The target is the Tail Collar domain protein from Eubacteriales, possibly a single domain of it, with the sequence: METMLGEIELFPFTFVPRGWLLCNGQLLSIAQNQALYSLLRNSYGGDGRTTFALPNLLGTEPIPNTKFYIAIQGFYPTQG

The starting minibinder is: RENVIRYTLPRNSKEGREALEKLVEEARKDPDKFASPYFPGIKVRKYEIEVSEEGDFIILRIRLFP

A model of the two together, with the target as the first chain:
Amino acid sequence: METMLGEIELFPFTFVPRGWLLCNGQLLSIAQNQALYSLLRNSYGGDGRTTFALPNLLGTEPIPNTKFYIAIQGFYPTQG
Amino acid sequence: RENVIRYTLPRNSKEGREALEKLVEEARKDPDKFASPYFPGIKVRKYEIEVSEEGDFIILRIRLFP
């Protein structure tokens, strides 16, 4: 129902939903994505000073014609 | 914090149903191994699996709690 920041979703769509990015290992600016960086840090790559990487889940999809996306907007997850 | 993976699978698809069953089995069998590609280094203490249907899709939500 509500999107959680950093949530990973497999979508069968041919378009990128608003507020999501493809999990292809791309680098993002820490300055422009501070909340997401606080969750991911540089666990997937990046220099951890100006950039960090998204997960790279290409080729791991469980069914054809789907891709994994990560939410770059949404509710900040609570500490568990 | 909770870590969520959601799969939107085709509802009337043998591939979708088989993927659902396999994903659920993998998550139940070894949650740490299942979670590793999505959340490196996670140690799963508790998991929750929810299946619902929305339109032409089956939604599988797996919540992983360290």

Every structure and binding outcome here is a computed prediction, with no experimental measurement behind it.

The mutant carrying L9K and F39I is predicted to engage the target far less strongly than the starting design. In that design, binder Leu9 rests against target Ile63, and binder Phe39 against target Ile8. The edits bring a charge to the first hydrophobic contact and a smaller, branched side chain to the second. Either could be harmful, but the mutant has no reliable pose to distinguish them.

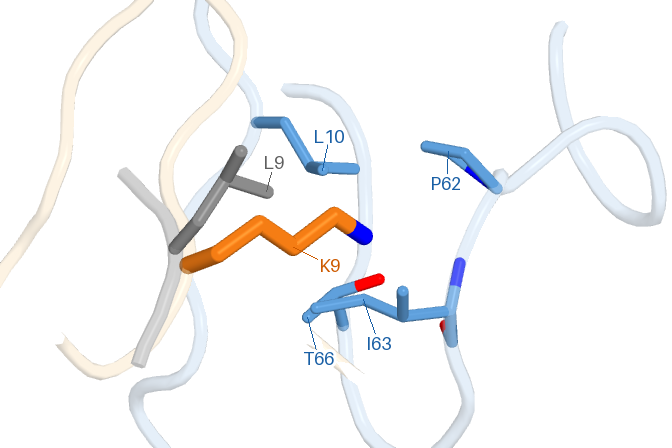
L9K on the earlier design's pose, near target Leu10, Pro62 and Ile63, with the old side chain gray, the new one orange and target residues blue. Each close-up shows one of several predicted models, with close polar atoms joined by dashes; the text follows the consensus of the predictions, so the two can differ.

With R1W and L9Q, the binder is expected to fall well short of the starting design. Binder Arg1 lies against target Leu39 and Pro77, and tryptophan replaces its flexible chain with a rigid double ring. Glutamine at binder position 9 offers a polar amide to target Ile63, plausibly a poor substitute for leucine. No dependable complex emerges, so the cause remains open.

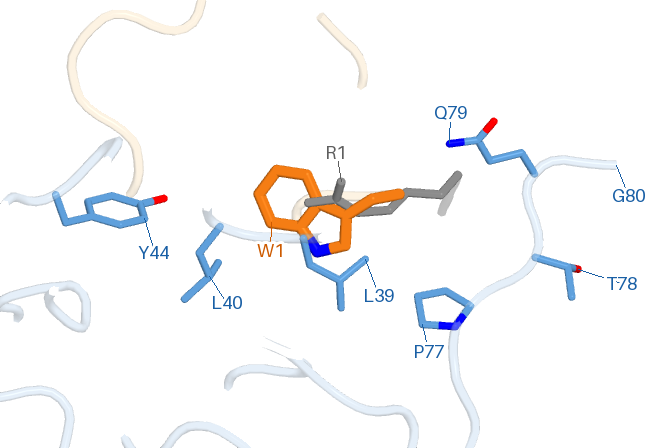
R1W, with target Leu39, Tyr44 and Pro77.

Carrying R1L and R61K, the binder is impaired in predicted binding relative to the starting design, and its placement is uncertain. Leucine might seem suited to target Leu39 and Pro77, but it lacks the reach and polar tip of binder Arg1. Binder Arg61 has no persistent target contact, and lysine preserves its charge. Suspicion therefore leans toward position 1, although neither edit is tested alone.

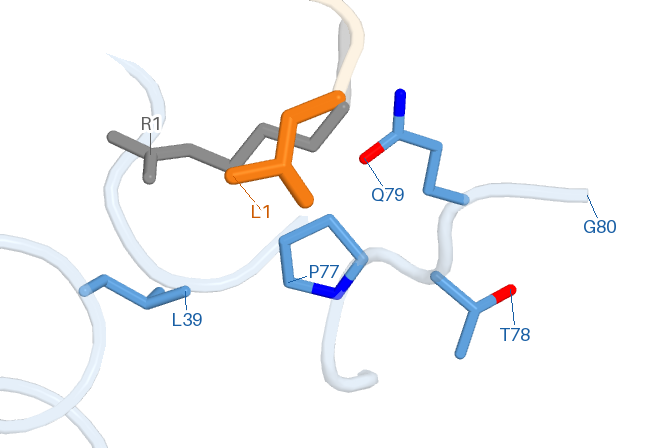
R1L, with target Leu39, Pro77 and Thr78.

In terms of modelled binding, L9Y with Y38F is a large step backward from the starting design. Binder Tyr38 sits against target Ile8, Leu57 and Phe68, and its backbone forms a hydrogen bond to target Tyr44. Phenylalanine removes only the hydroxyl, whereas tyrosine at binder position 9 adds a bulky ring beside target Ile63. Crowding there is conceivable, but no trustworthy pose is available to show it.

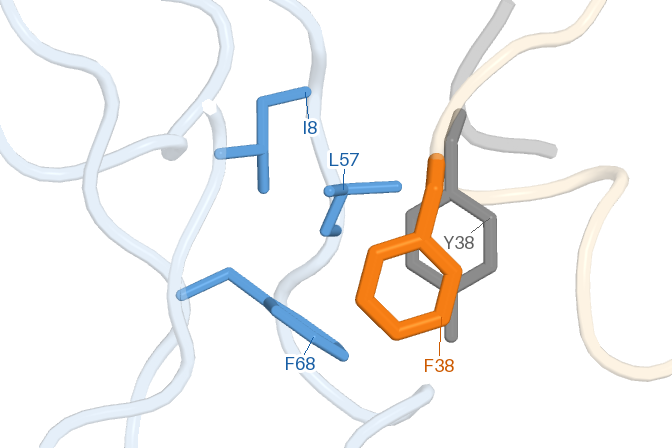
Y38F, with target Ile8, Leu57 and Phe68.

Following I5L, A19G and F57L, predicted binding drops sharply below that of the starting design. Binder Ile5 only grazes target Ile8, while binder Ala19 meets target Ile63 and binder Phe57 meets target Pro12. Together the edits remove a residue that favors strands, put flexible glycine in a helix and take a ring away from a proline. The binder no longer docks convincingly, and its fold or its interface could be responsible.

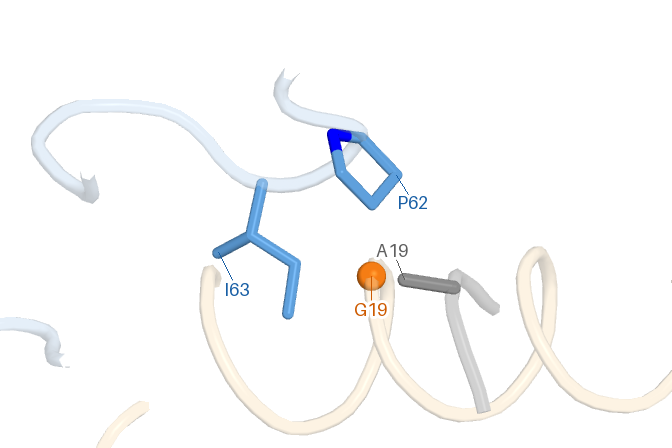
A19G, with target Pro62 and Ile63.

The mutant with R1S and R6Y is computed to bind much more weakly than the starting design and adopts no clear pose. Binder Arg6 belongs to the first strand, which pairs with the backbone of target Ile8 and Leu10, and it forms salt bridges with target Glu7 and Glu9. Tyrosine gives up that charge and may be too rigid for the site. Serine, meanwhile, probably cannot match the reach of binder Arg1 toward target Leu39 and Pro77.

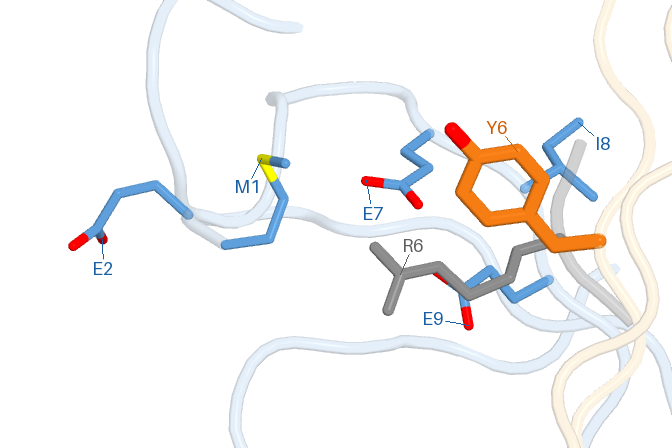
R6Y, with target Glu7, Ile8 and Glu9.

With T8N, the binder is predicted to outperform the starting design, and this mutant becomes the best design so far. Binder Thr8 pairs backbone to backbone with target Leu10 and touches target Pro12. Asn8 keeps the pairing and trades the proline contact for a side-chain hydrogen bond to the Leu10 backbone. That amide bond apparently matters more than what is lost, which includes the hold of binder Val4 on target Met4 and Ile8.

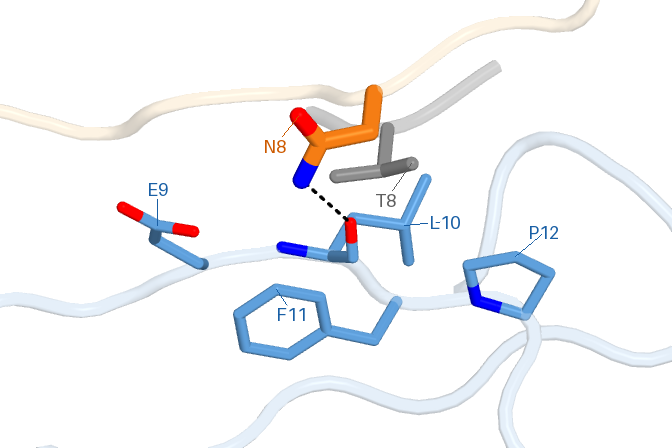
T8N, with target Glu9, Leu10, Phe11 and Pro12.

Carrying E15I, the binder is severely impaired in predicted binding relative to the best design so far. Binder Glu15, in the first helix, merely brushes target Ile63 and Pro64. A hydrophobic replacement looks reasonable beside them, yet the mutant finds no stable placement. Such light contacts do not explain the loss; isoleucine may suit the helix less well.

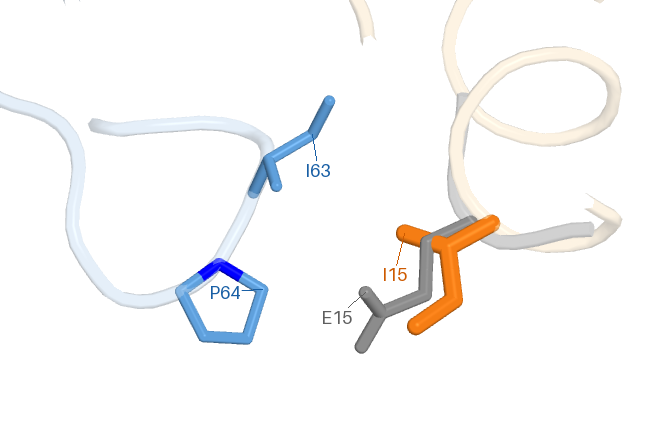
E15I on the earlier design's pose, near target Ile63 and Pro64.

For modelled binding, Y38D with R61Q is a major setback from the best design so far and leaves the pose unresolved. Aspartate replaces the ring of binder Tyr38 with a short, charged group facing target Leu57 and Phe68, where shedding its water would be costly. This seems the likelier cause, since binder Arg61 has no lasting target contact, though its edit may contribute.

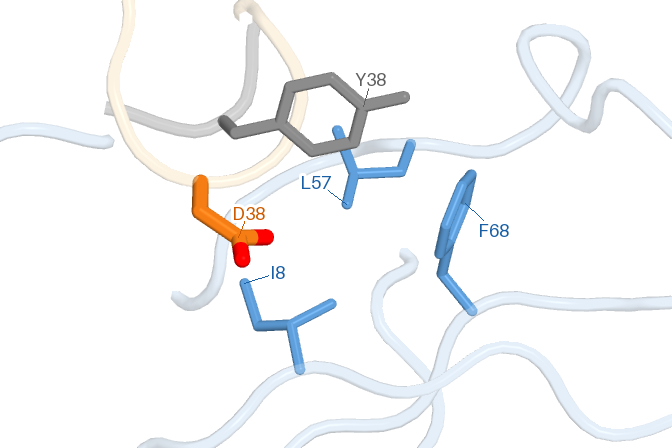
Y38D, with target Ile8, Leu57 and Phe68.

Following N3H and R6Q, predicted binding is greatly enhanced over the best design so far, and both edits join T8N. Binder Gln6 retains the backbone pairing with target Ile8 and Leu10, and replaces arginine's salt bridge to target Glu9 with a hydrogen bond. Binder His3 lightly touches target Met4, where Asn3 had no regular contact. Binder Val4 also recovers its packing on target Met4 and its backbone bond to target Ile8, against which binder Ile5 now packs. The strand appears better seated, although the credit cannot be divided between the edits.

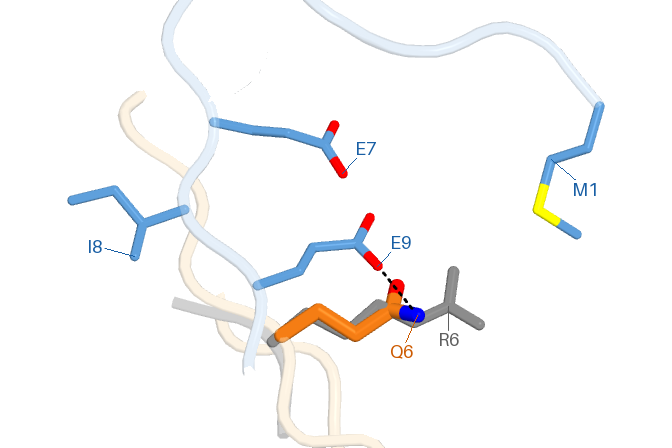
R6Q, with target Glu7, Ile8 and Glu9.

The mutant combining Y7Q and F39Y is expected to engage the target far less strongly than the best design so far. Binder Tyr7 lies against target Leu10, Pro62 and Phe68, a nonpolar patch that glutamine would probably cover poorly. Tyrosine at binder position 39 adds a hydroxyl near target Ile8. Both edits make hydrophobic contacts more polar, and no credible pose results.

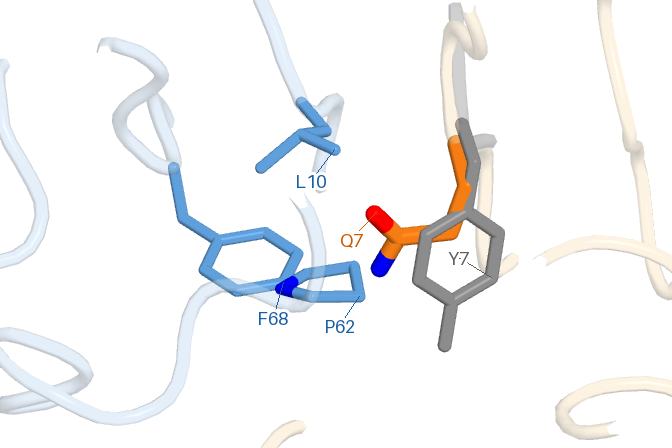
Y7Q on the earlier design's pose, near target Leu10, Pro62 and Phe68.

With A19R, the binder is computed to underperform the best design so far. Binder Ala19 sits against target Ile63, but the mutant docks differently, with Arg19 forming salt bridges to target Glu7 and Glu9 and a hydrogen bond to the backbone of target Glu2. The long, charged side chain may fit the original site poorly, and its new bonds do not appear to compensate for the change of pose.

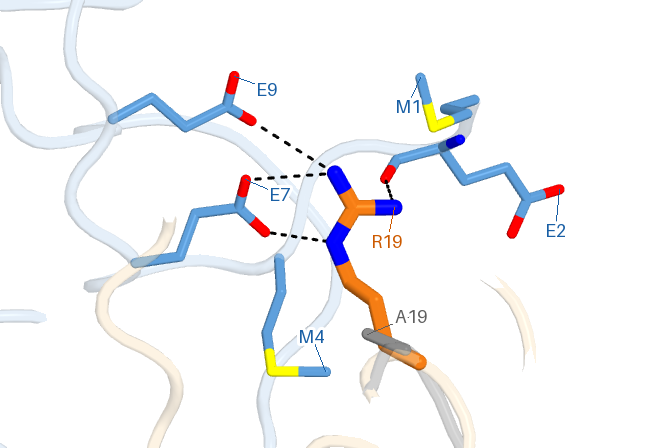
A19R, with the old binder laid onto the new pose, near target Glu2, Glu7 and Glu9.

Carrying Y7F, L20V and P37T, the binder is improved in predicted binding over the best design so far, and all three edits are kept. Binder Phe7 meets target Leu10, Pro62 and Phe68 just as tyrosine did, so the hydroxyl seems dispensable. Binder position 20 stays without a steady target contact, binder Thr37 skims target Leu57 as proline did, and binder Ala19 loses its contact with target Ile63. These contacts do not account for the gain, which cannot be assigned to one edit.

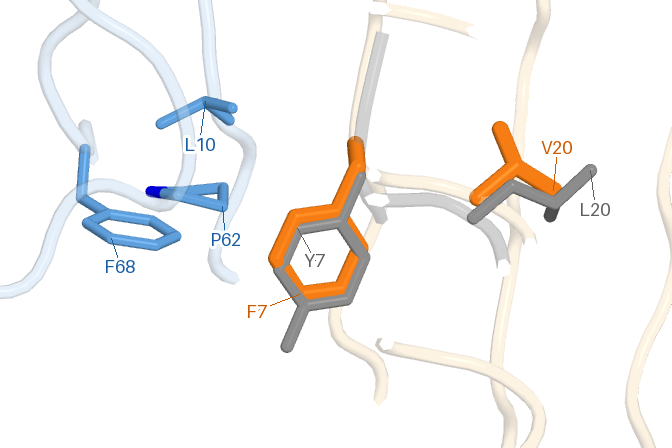
Y7F and L20V, with target Leu10, Pro62 and Phe68.

In predicted binding, E2Q with F39L is a large step down from the best design so far. Binder Gln2 keeps the contact that glutamate made with target Met4. Binder Leu39, however, only just reaches target Ile8 and Tyr44, whereas phenylalanine packed against Ile8. Neighboring binder Tyr38 also loses its backbone bond to target Tyr44 and its contact with target Leu57. This suggests that the Phe39 ring supports the whole segment, although E2Q may play a part.

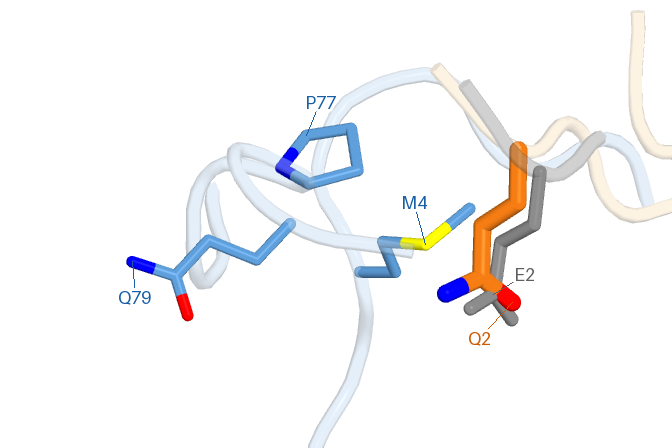
E2Q, with target Met4, Pro77 and Gln79.

Following E2D, F7E and Y38D, modelled binding falls far below that of the best design so far, with no well-defined complex. Aspartate shortens binder Glu2 beside target Met4. The other edits replace binder Phe7 and Tyr38, which both touch target Phe68, with carboxylates. Putting negative charges against this hydrophobic surface is the most plausible explanation.

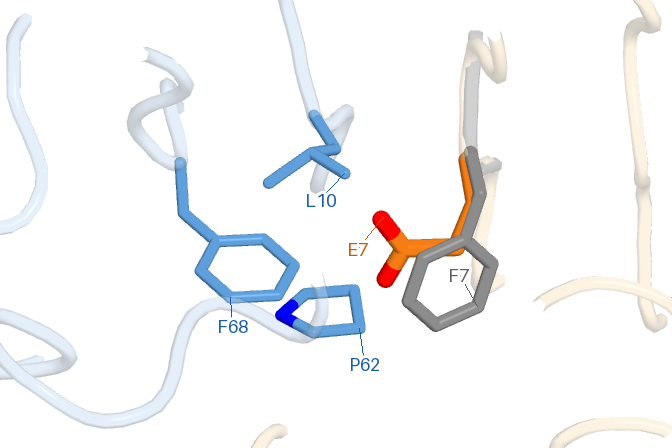
F7E on the earlier design's pose, near target Leu10, Pro62 and Phe68.

The N8T mutant is predicted to engage the target less strongly than the best design so far. Here binder Asn8 forms hydrogen bonds to target Glu9 and the backbone of target Leu10, and rests against target Phe11. Threonine keeps the strand pairing and regains target Pro12 but loses those side-chain interactions, while binder Glu15 slips off target Pro64. The reversal supports the value of the amide in a second background.

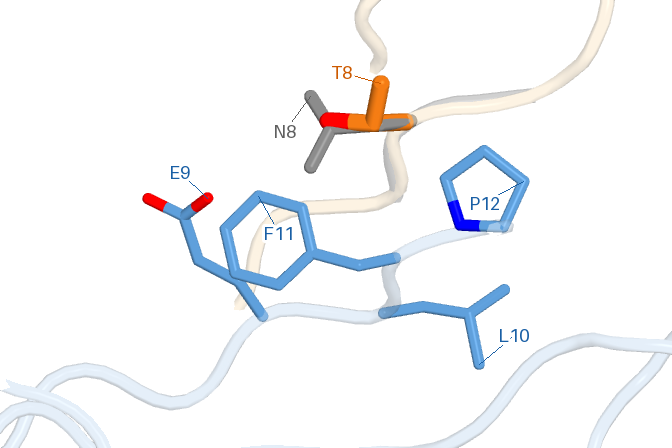
N8T, with target Glu9, Leu10, Phe11 and Pro12.

With Q6E and Y38F, the binder is expected to perform much worse than the best design so far. Binder Phe38 preserves the contacts of tyrosine and adds one with target Ile8. Binder Glu6 keeps the backbone pairing but loses glutamine's hydrogen bond to target Glu9, and brings a negative charge close to target Glu7 and Glu9. Binder Ile5 also loses touch with target Ile8 and Phe68. Repulsion is the likelier cause, though Y38F is not tested alone.

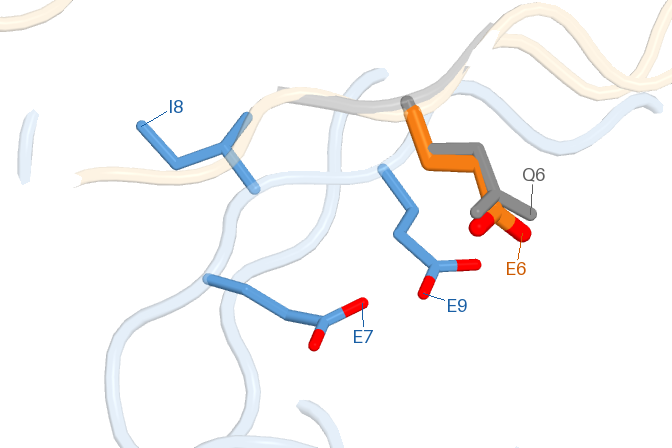
Q6E, with target Glu7, Ile8 and Glu9.

The best design overall carries N3H, R6Q, Y7F, T8N, L20V and P37T, and is predicted to bind far better than the start, with a confidently modelled interface: REHVIQFNLPRNSKEGREAVEKLVEEARKDPDKFASTYFPGIKVRKYEIEVSEEGDFIILRIRLFP

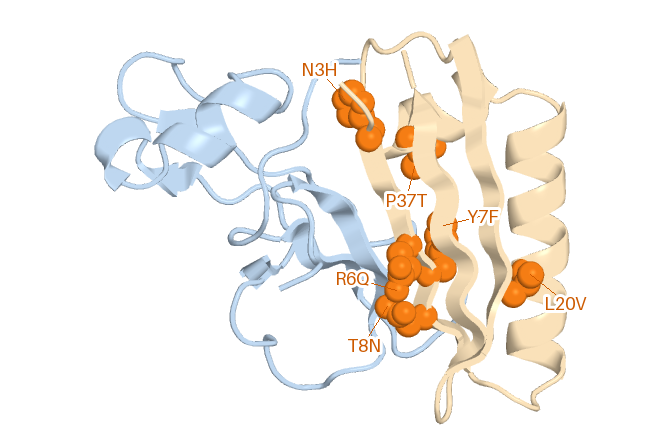
The whole final complex, with the target pale blue, the binder pale orange and side chains that differ from the start as orange spheres.

The predictions favor a binder that lays a strand along target Ile8 to Leu10, with backbone hydrogen bonds from binder positions 4, 6 and 8. Neutral amides at binder positions 6 and 8 suit target Glu9, and asparagine at 8, the one gain isolated by single edits, also bonds to the target backbone. A salt bridge from binder position 6 seems unnecessary, although binder Arg61 forms one with target Glu7 in the best design.

Around this strand, the models favor hydrophobic cover: phenylalanine at binder position 7 for target Leu10, Pro62 and Phe68, tyrosine at 38 for target Leu57 and Phe68, phenylalanine at 39 for target Ile8, and leucine at 9 for target Ile63. At the margins, the best design keeps binder Arg1 against target Leu39 and Pro77, and binder Phe57 against target Pro12. The evidence for these preferences comes from combined edits and is less certain.

The predictions disfavor a negative charge near target Glu7 and Glu9, charged or strongly polar replacements at binder positions 7, 9 and 38, and smaller or more polar residues at 39. They also disfavor isoleucine at binder position 15 and arginine at 19, each of which lowers predicted binding on its own.